The nanobody covered a surface formed by a glutamate-rich helix and neighbouring loops bearing exposed methionine, proline and valine side chains. This surface belonged to the target, a TfoX N-terminal domain-containing protein from Methylocystis. All structures and binding outcomes described here were computed predictions, not measurements.

Target sequence: MASDPALVERLRSILANHPHVEARRMFGGVCFTLNGNMCVGVHNKNLILRVGETRAEELLTREGVMPMDLTGKVMKGRATILPEAIRTDAQLTSYTQFAVDFVETLSPK

Starting nanobody: QLQLQESGPGLVKPSETLSLTCTVSGGSIGERYVLDGWIRQPPGKGLEWIGHISSSGYPRYNPSLENRVTISVDTSKNQFSLKLSSVTAADTAVYYCARKEYYTSGNRGLRIKYRGQGTLVTVSS

Residues were numbered sequentially along each chain, not by an antibody scheme. Initially, binder Leu35, His52, Tyr58 and Arg60 surrounded target Thr61, while binder Tyr33 and Tyr102 met target Pro67. Each mutant was compared with its parent, the best nanobody so far, and swaps were retained only where stated.

## Position 103

The swap p.Tyr103Trp enlarged a CDR3 residue that grazed target Met66. It was predicted to be damaging. No reliable binding pose emerged, and so marginal a contact did not explain why.

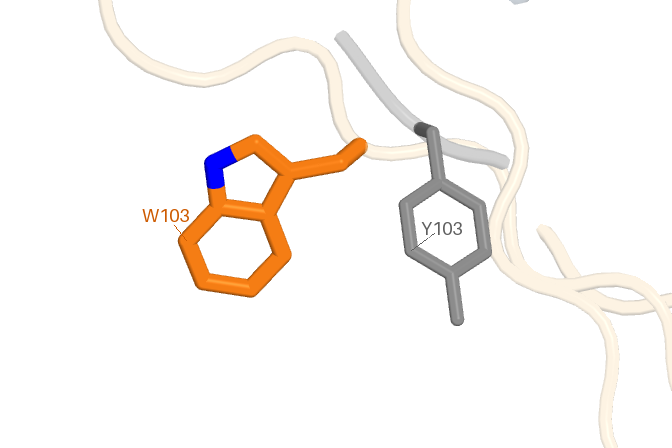
The p.Tyr103Trp swap, with the old side chain gray and the new orange; target residues, blue in other close-ups, were too distant to draw. Dashes in these pictures mark polar contacts in a single prediction; only those that persist from model to model count as bonds in the text.

## Position 60

In CDR2, p.Arg60Asn replaced an arginine lying against target Thr61 and Arg62. The swap was predicted to be tolerated, with affinity about unchanged, and the parent was kept. Asparagine touched target Thr61 and hydrogen-bonded to its backbone, suggesting that a shorter polar residue could suffice.

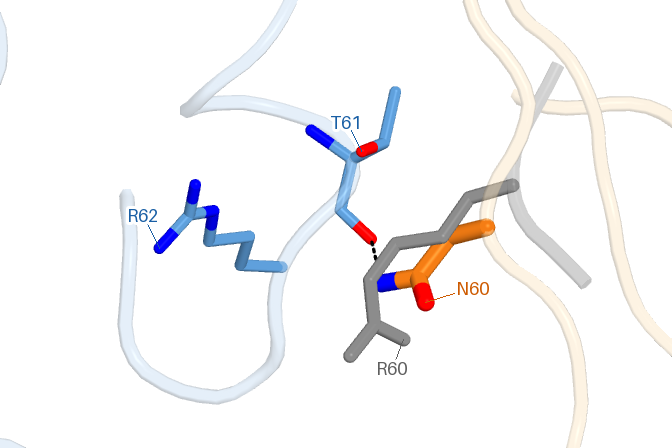
The p.Arg60Asn swap beside target Thr61 and Arg62.

## Position 104

With p.Thr104Gly, CDR3 lost a side chain that brushed target Met66. Predicted affinity fell, and the nanobody's placement became uncertain. Glycine may have made the loop too flexible.

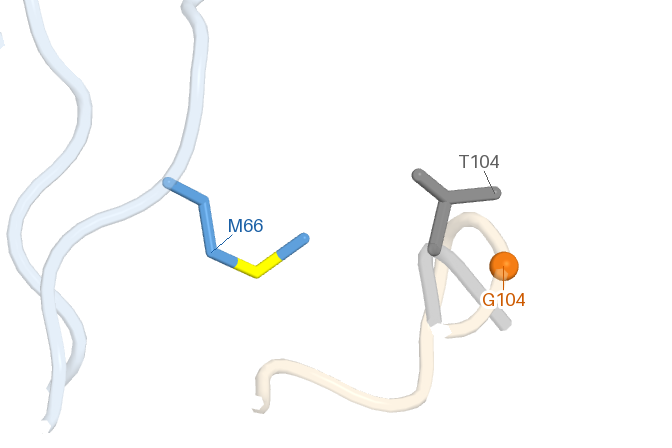
The p.Thr104Gly mutant overlaid on the parent's pose, near target Met66.

## Position 35

Binder Leu35 rested against target Thr61 before p.Leu35Arg. The swap was predicted to destabilize the complex. No dependable pose remained, perhaps because a long, charged side chain suited this close packing poorly.

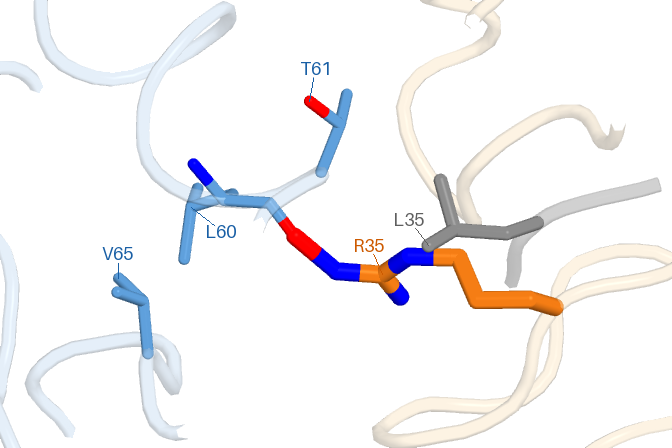
The p.Leu35Arg swap with target Leu60, Thr61 and Val65.

## Positions 58 and 60

The pair p.Tyr58Ser and p.Arg60Lys altered two neighbours of target Thr61, which also touched target Glu58 and Arg62, respectively. This mutant was predicted to bind more weakly. Its pose was unresolved; losing the aromatic ring was a plausible cause, although neither swap was tested alone.

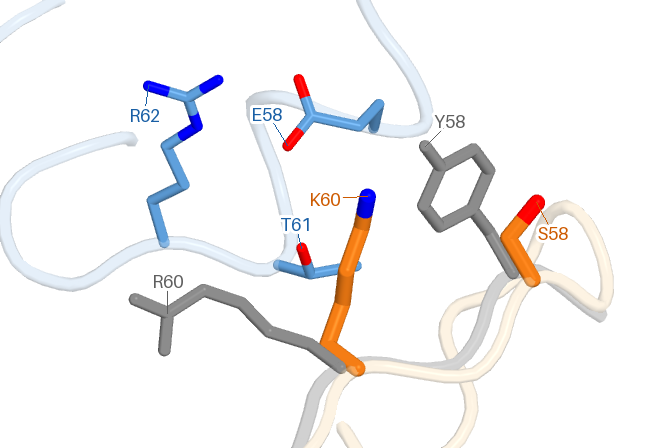
The p.Tyr58Ser and p.Arg60Lys swaps overlaid on the parent's pose, with target Glu58, Thr61 and Arg62.

## Position 56

The serine replaced in p.Ser56Arg had hydrogen-bonded to target Glu57. Predicted affinity rose, and this mutant became the parent. Arginine lay along that glutamate and formed a salt bridge with it, so the gain probably reflected longer reach and a charge complementary to the acidic helix.

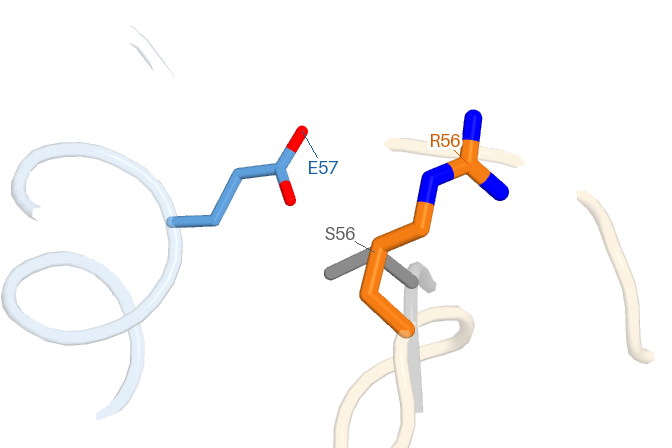
The p.Ser56Arg swap beside target Glu57.

## Positions 52 and 60

The swaps p.His52Asn and p.Arg60Tyr replaced two residues hydrogen-bonded to the backbone of target Thr61; in this parent, the arginine also paired with target Glu58. Together they were predicted to be severely damaging. No credible pose was found, possibly because these polar anchors were disturbed simultaneously.

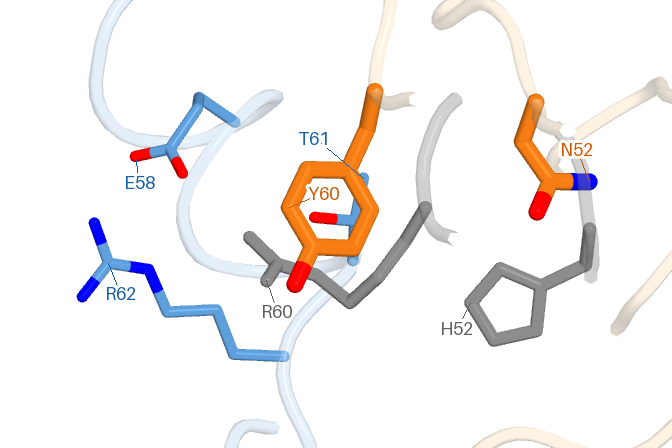
The p.His52Asn and p.Arg60Tyr swaps with target Glu58, Thr61 and Arg62.

## Position 33

In CDR1, p.Tyr33Asn removed a ring contacting target Leu60, Pro67 and Val74. This was expected to hurt binding greatly. The nanobody could not be placed reliably, probably because small, polar asparagine could not cover that hydrophobic patch.

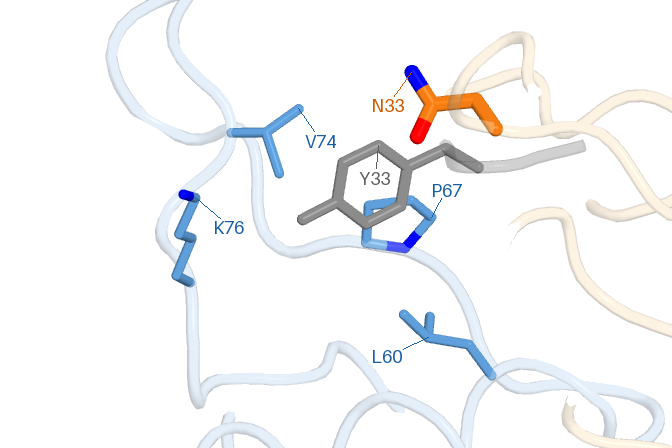
The p.Tyr33Asn swap with target Leu60, Pro67, Val74 and Lys76.

## Position 58

The swap p.Tyr58Asp replaced a ring lying across target Glu57 and Glu58. Predicted affinity fell sharply, leaving no well-defined pose. Aspartate likely sacrificed packing while bringing negative charge against the glutamates.

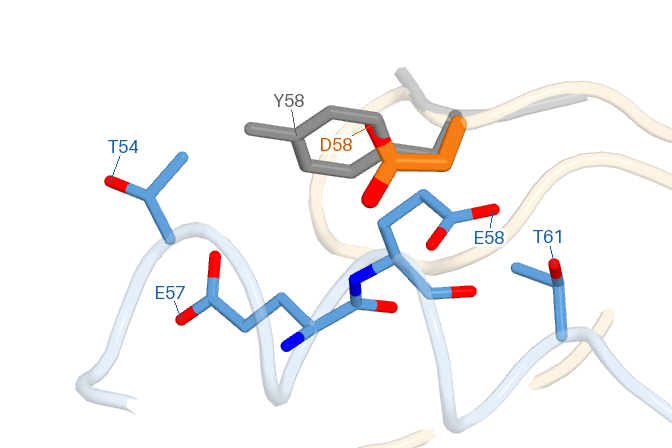
The p.Tyr58Asp mutant overlaid on the parent's pose, with target Thr54, Glu57, Glu58 and Thr61.

## Position 104

In p.Thr104Tyr, a ring replaced the threonine that only skimmed target Met66. The swap was predicted to be advantageous and was carried forward. Tyrosine contacted target Met66, Pro67 and Asp69. This broader coverage of the loop apparently outweighed a lost salt bridge between binder Arg60 and target Glu58.

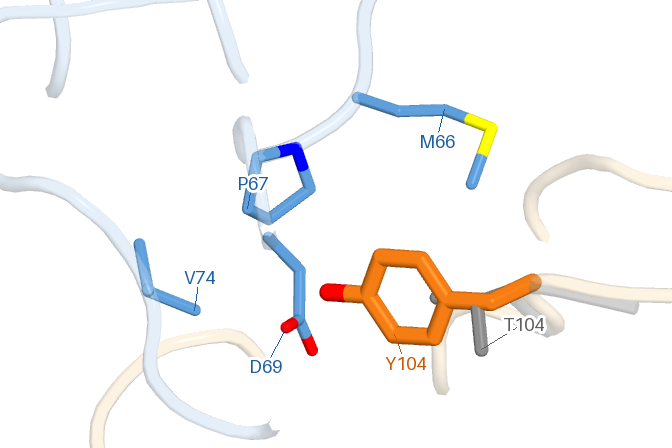
The p.Thr104Tyr swap with target Met66, Pro67, Asp69 and Val74.

## Positions 58 and 102

This mutant combined p.Tyr58Phe and p.Tyr102Pro. The first tyrosine had touched target Glu57 and Glu58; the second had touched target Met66 and Pro67 and hydrogen-bonded to the backbone of target Leu60. The mutant was predicted to bind far more tightly and became the parent.

Phenylalanine kept both contacts and added target Thr54, whereas proline retained only target Pro67. Binder His52, Arg108 and Leu110 gained packing against target Thr61, Leu82 and Leu60, respectively, although binder Tyr104 left target Pro67. Proline may have reshaped CDR3, and phenylalanine may have fitted the helix better, but their contributions were not separated.

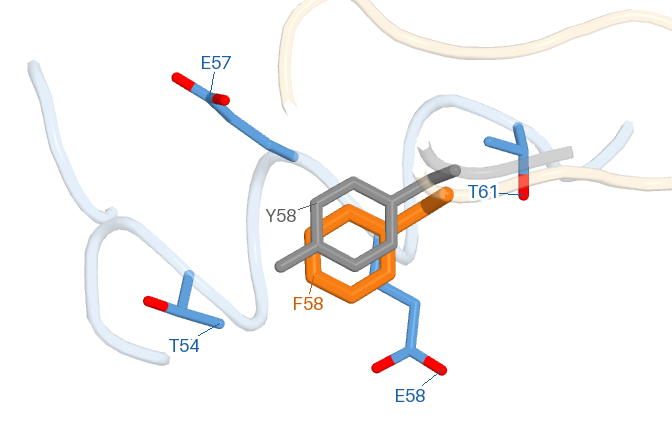
The p.Tyr58Phe swap with target Thr54, Glu57, Glu58 and Thr61.

## Position 104

The tyrosine exchanged in p.Tyr104Glu had covered target Met66 and Asp69. The swap was predicted to destabilize the complex greatly. Glutamate scarcely reached target Met66, which binder Leu110 now touched, and binder Arg108 lost target Leu82. Reduced packing and repulsion from target Asp69 were plausible causes.

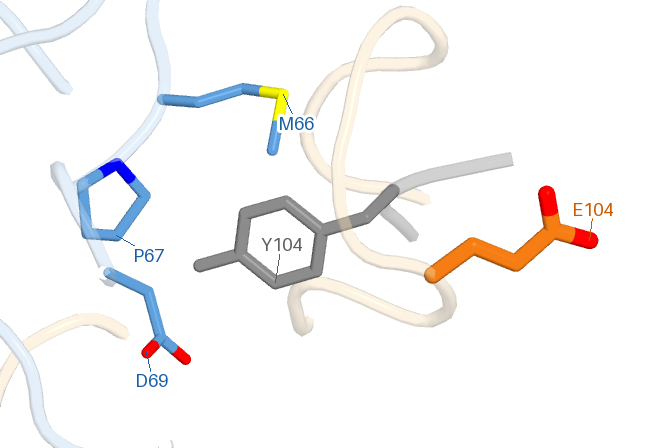
The p.Tyr104Glu swap with target Met66, Pro67 and Asp69.

## Positions 56 and 58

Together, p.Arg56Tyr and p.Phe58Arg replaced the arginine bonded to target Thr54 and Glu57 and the ring covering those residues and target Glu58. Predicted affinity fell steeply. No trustworthy pose remained, suggesting that charge and ring could not simply trade places.

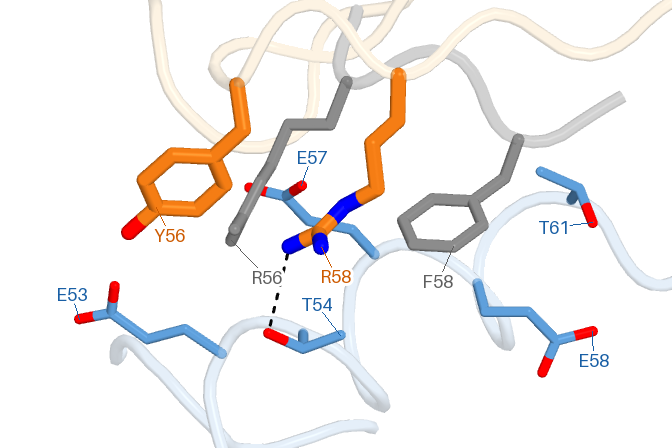
The p.Arg56Tyr and p.Phe58Arg swaps with target Glu53, Thr54, Glu57, Glu58 and Thr61.

## Position 108

The swap p.Arg108Trp altered a CDR3 residue resting on target Leu82. It was predicted to be highly damaging, and the pose became uncertain. Although tryptophan often packs well against leucine, its rigid bulk may not have fitted where flexible arginine did.

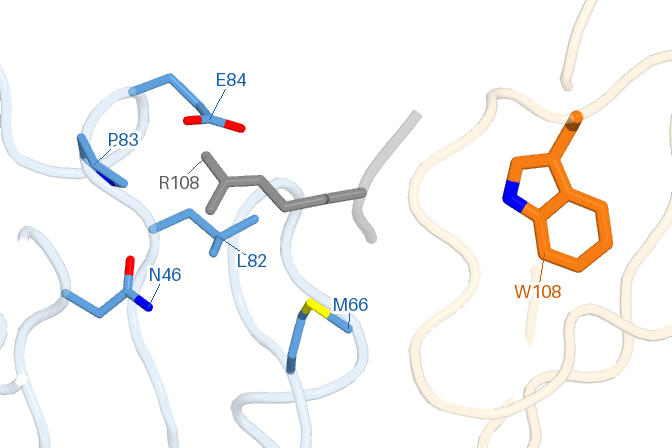
The p.Arg108Trp mutant overlaid on the parent's pose, with target Asn46, Met66, Leu82, Pro83 and Glu84.

## Positions 32 and 104

Here p.Arg32Glu accompanied p.Tyr104Trp. The arginine had formed salt bridges with target Glu53 and Glu57, near the like-charged target Lys76, while the tyrosine touched target Met66 and Asp69. The combination was expected to hurt.

Glutamate paired with target Lys76 instead, and tryptophan added target Pro67 and Val74. Among other shifts, binder Arg60 regained target Glu58 and binder Arg111 lost target Glu63. The forfeited salt bridges may have outweighed the added contacts, though neither swap was isolated.

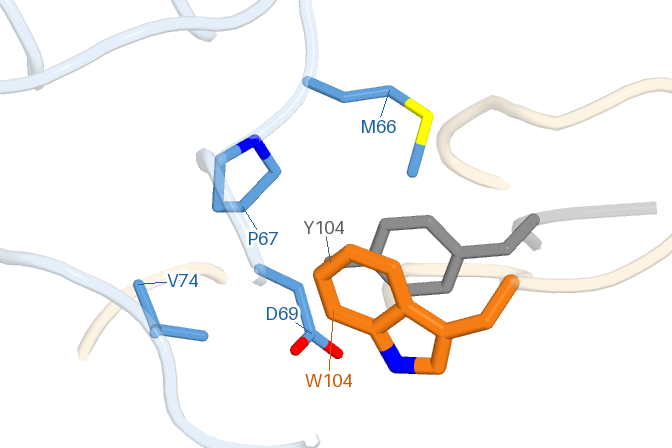
The p.Tyr104Trp swap with target Met66, Pro67, Asp69 and Val74.

## Positions 52 and 60

The swaps p.His52Ser and p.Arg60Gly shrank two residues that both touched and hydrogen-bonded to target Thr61. The mutant was predicted to bind far more weakly. It lacked a convincing pose, presumably because such small residues could not enclose the threonine.

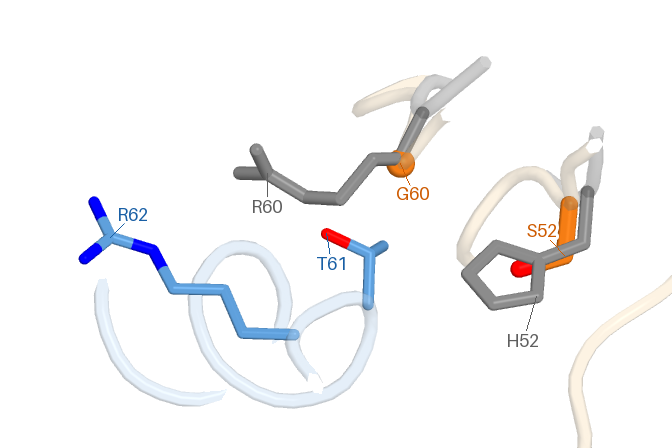
The p.His52Ser and p.Arg60Gly swaps with target Thr61 and Arg62.

## Positions 58 and 109

In this mutant, p.Phe58Tyr added a hydroxyl to the ring on target Thr54, Glu57 and Glu58, and p.Gly109Asn replaced a glycine grazing target Met66 and Leu82. Predicted affinity fell markedly.

Tyrosine kept the ring's contacts and asparagine brushed target Met66, but binder Arg108 shifted from target Leu82 to Met66, and binder Arg111 lost target Glu63. CDR3 may have needed glycine's backbone freedom, although a cost from the hydroxyl could not be excluded.

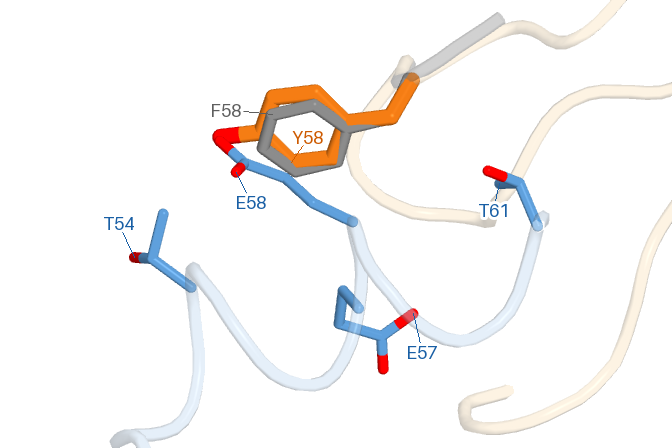
The p.Phe58Tyr swap with target Thr54, Glu57, Glu58 and Thr61.

## Positions 58 and 60

The pair p.Phe58Glu and p.Arg60Asp replaced the ring on the target helix and the arginine against target Thr61 and Arg62. It was predicted to destabilize the complex severely. No reliable arrangement emerged, consistent with lost packing and repulsion from the helix's glutamates.

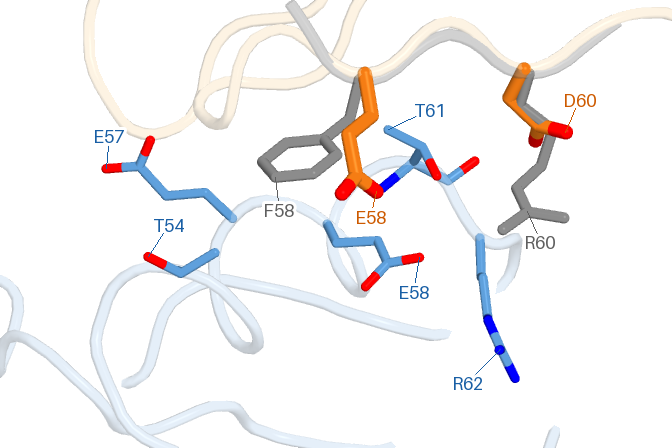
The p.Phe58Glu and p.Arg60Asp swaps overlaid on the parent's pose, with target Thr54, Glu57, Glu58, Thr61 and Arg62.

## Positions 32 and 111

The swap p.Arg32Lys changed a partner of target Glu53 and Glu57, while p.Arg111Asp changed the partner of target Glu63. Together they were expected to hurt greatly. Lysine bridged only to target Glu53, aspartate made no lasting contact, and binder Arg108 lost target Leu82. Poorer charge pairing probably contributed, though the share of each swap was unknown.

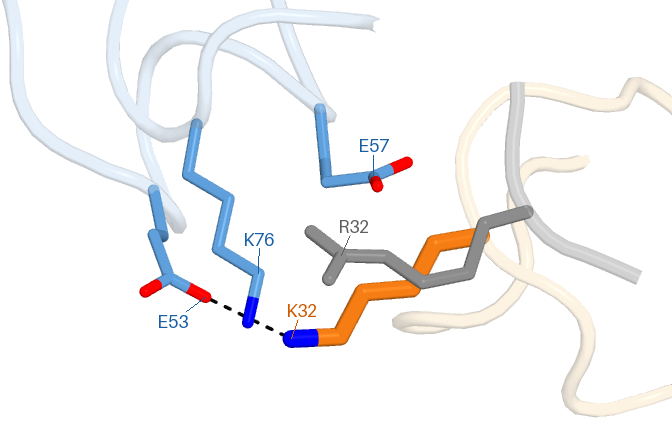
The p.Arg32Lys swap with target Glu53, Glu57 and Lys76.

## What the predictions favored

The best design carried p.Ser56Arg, p.Tyr58Phe, p.Tyr102Pro and p.Thr104Tyr, and was predicted to bind far more tightly than the starting nanobody.

Final sequence: QLQLQESGPGLVKPSETLSLTCTVSGGSIGERYVLDGWIRQPPGKGLEWIGHISSRGFPRYNPSLENRVTISVDTSKNQFSLKLSSVTAADTAVYYCARKEPYYSGNRGLRIKYRGQGTLVTVSS

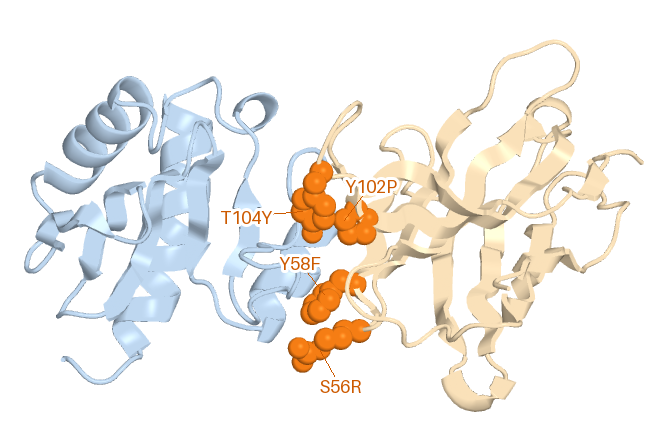
The final complex, with the target pale blue, the binder pale orange and side chains differing from the start as orange spheres.

Along the target's acidic helix, the predictions favored arginines at binder positions 32 and 56 and an aromatic ring at 58, with binder Arg111 reaching target Glu63 just beyond. Around target Thr61, they favored packing by binder Leu35 and hydrogen bonds from positions 52 and 60, where asparagine could stand in for Arg60 in the starting design. The target's hydrophobic loop patch was best covered by aromatic residues at binder positions 33 and 104. Binder Phe58 and Pro102 were favored as a pair, with Arg108 and Leu110 adding contacts to the target's leucines.

The predictions argued against acidic residues at binder positions 58 and 104, removing the ring at 33, arginine at 35, glycine at 104, tryptophan at 103 or 108, and replacing His52 and Arg60 together. Changes to binder Arg32, Gly109 and Arg111 were also disfavored, though each was examined only alongside another swap.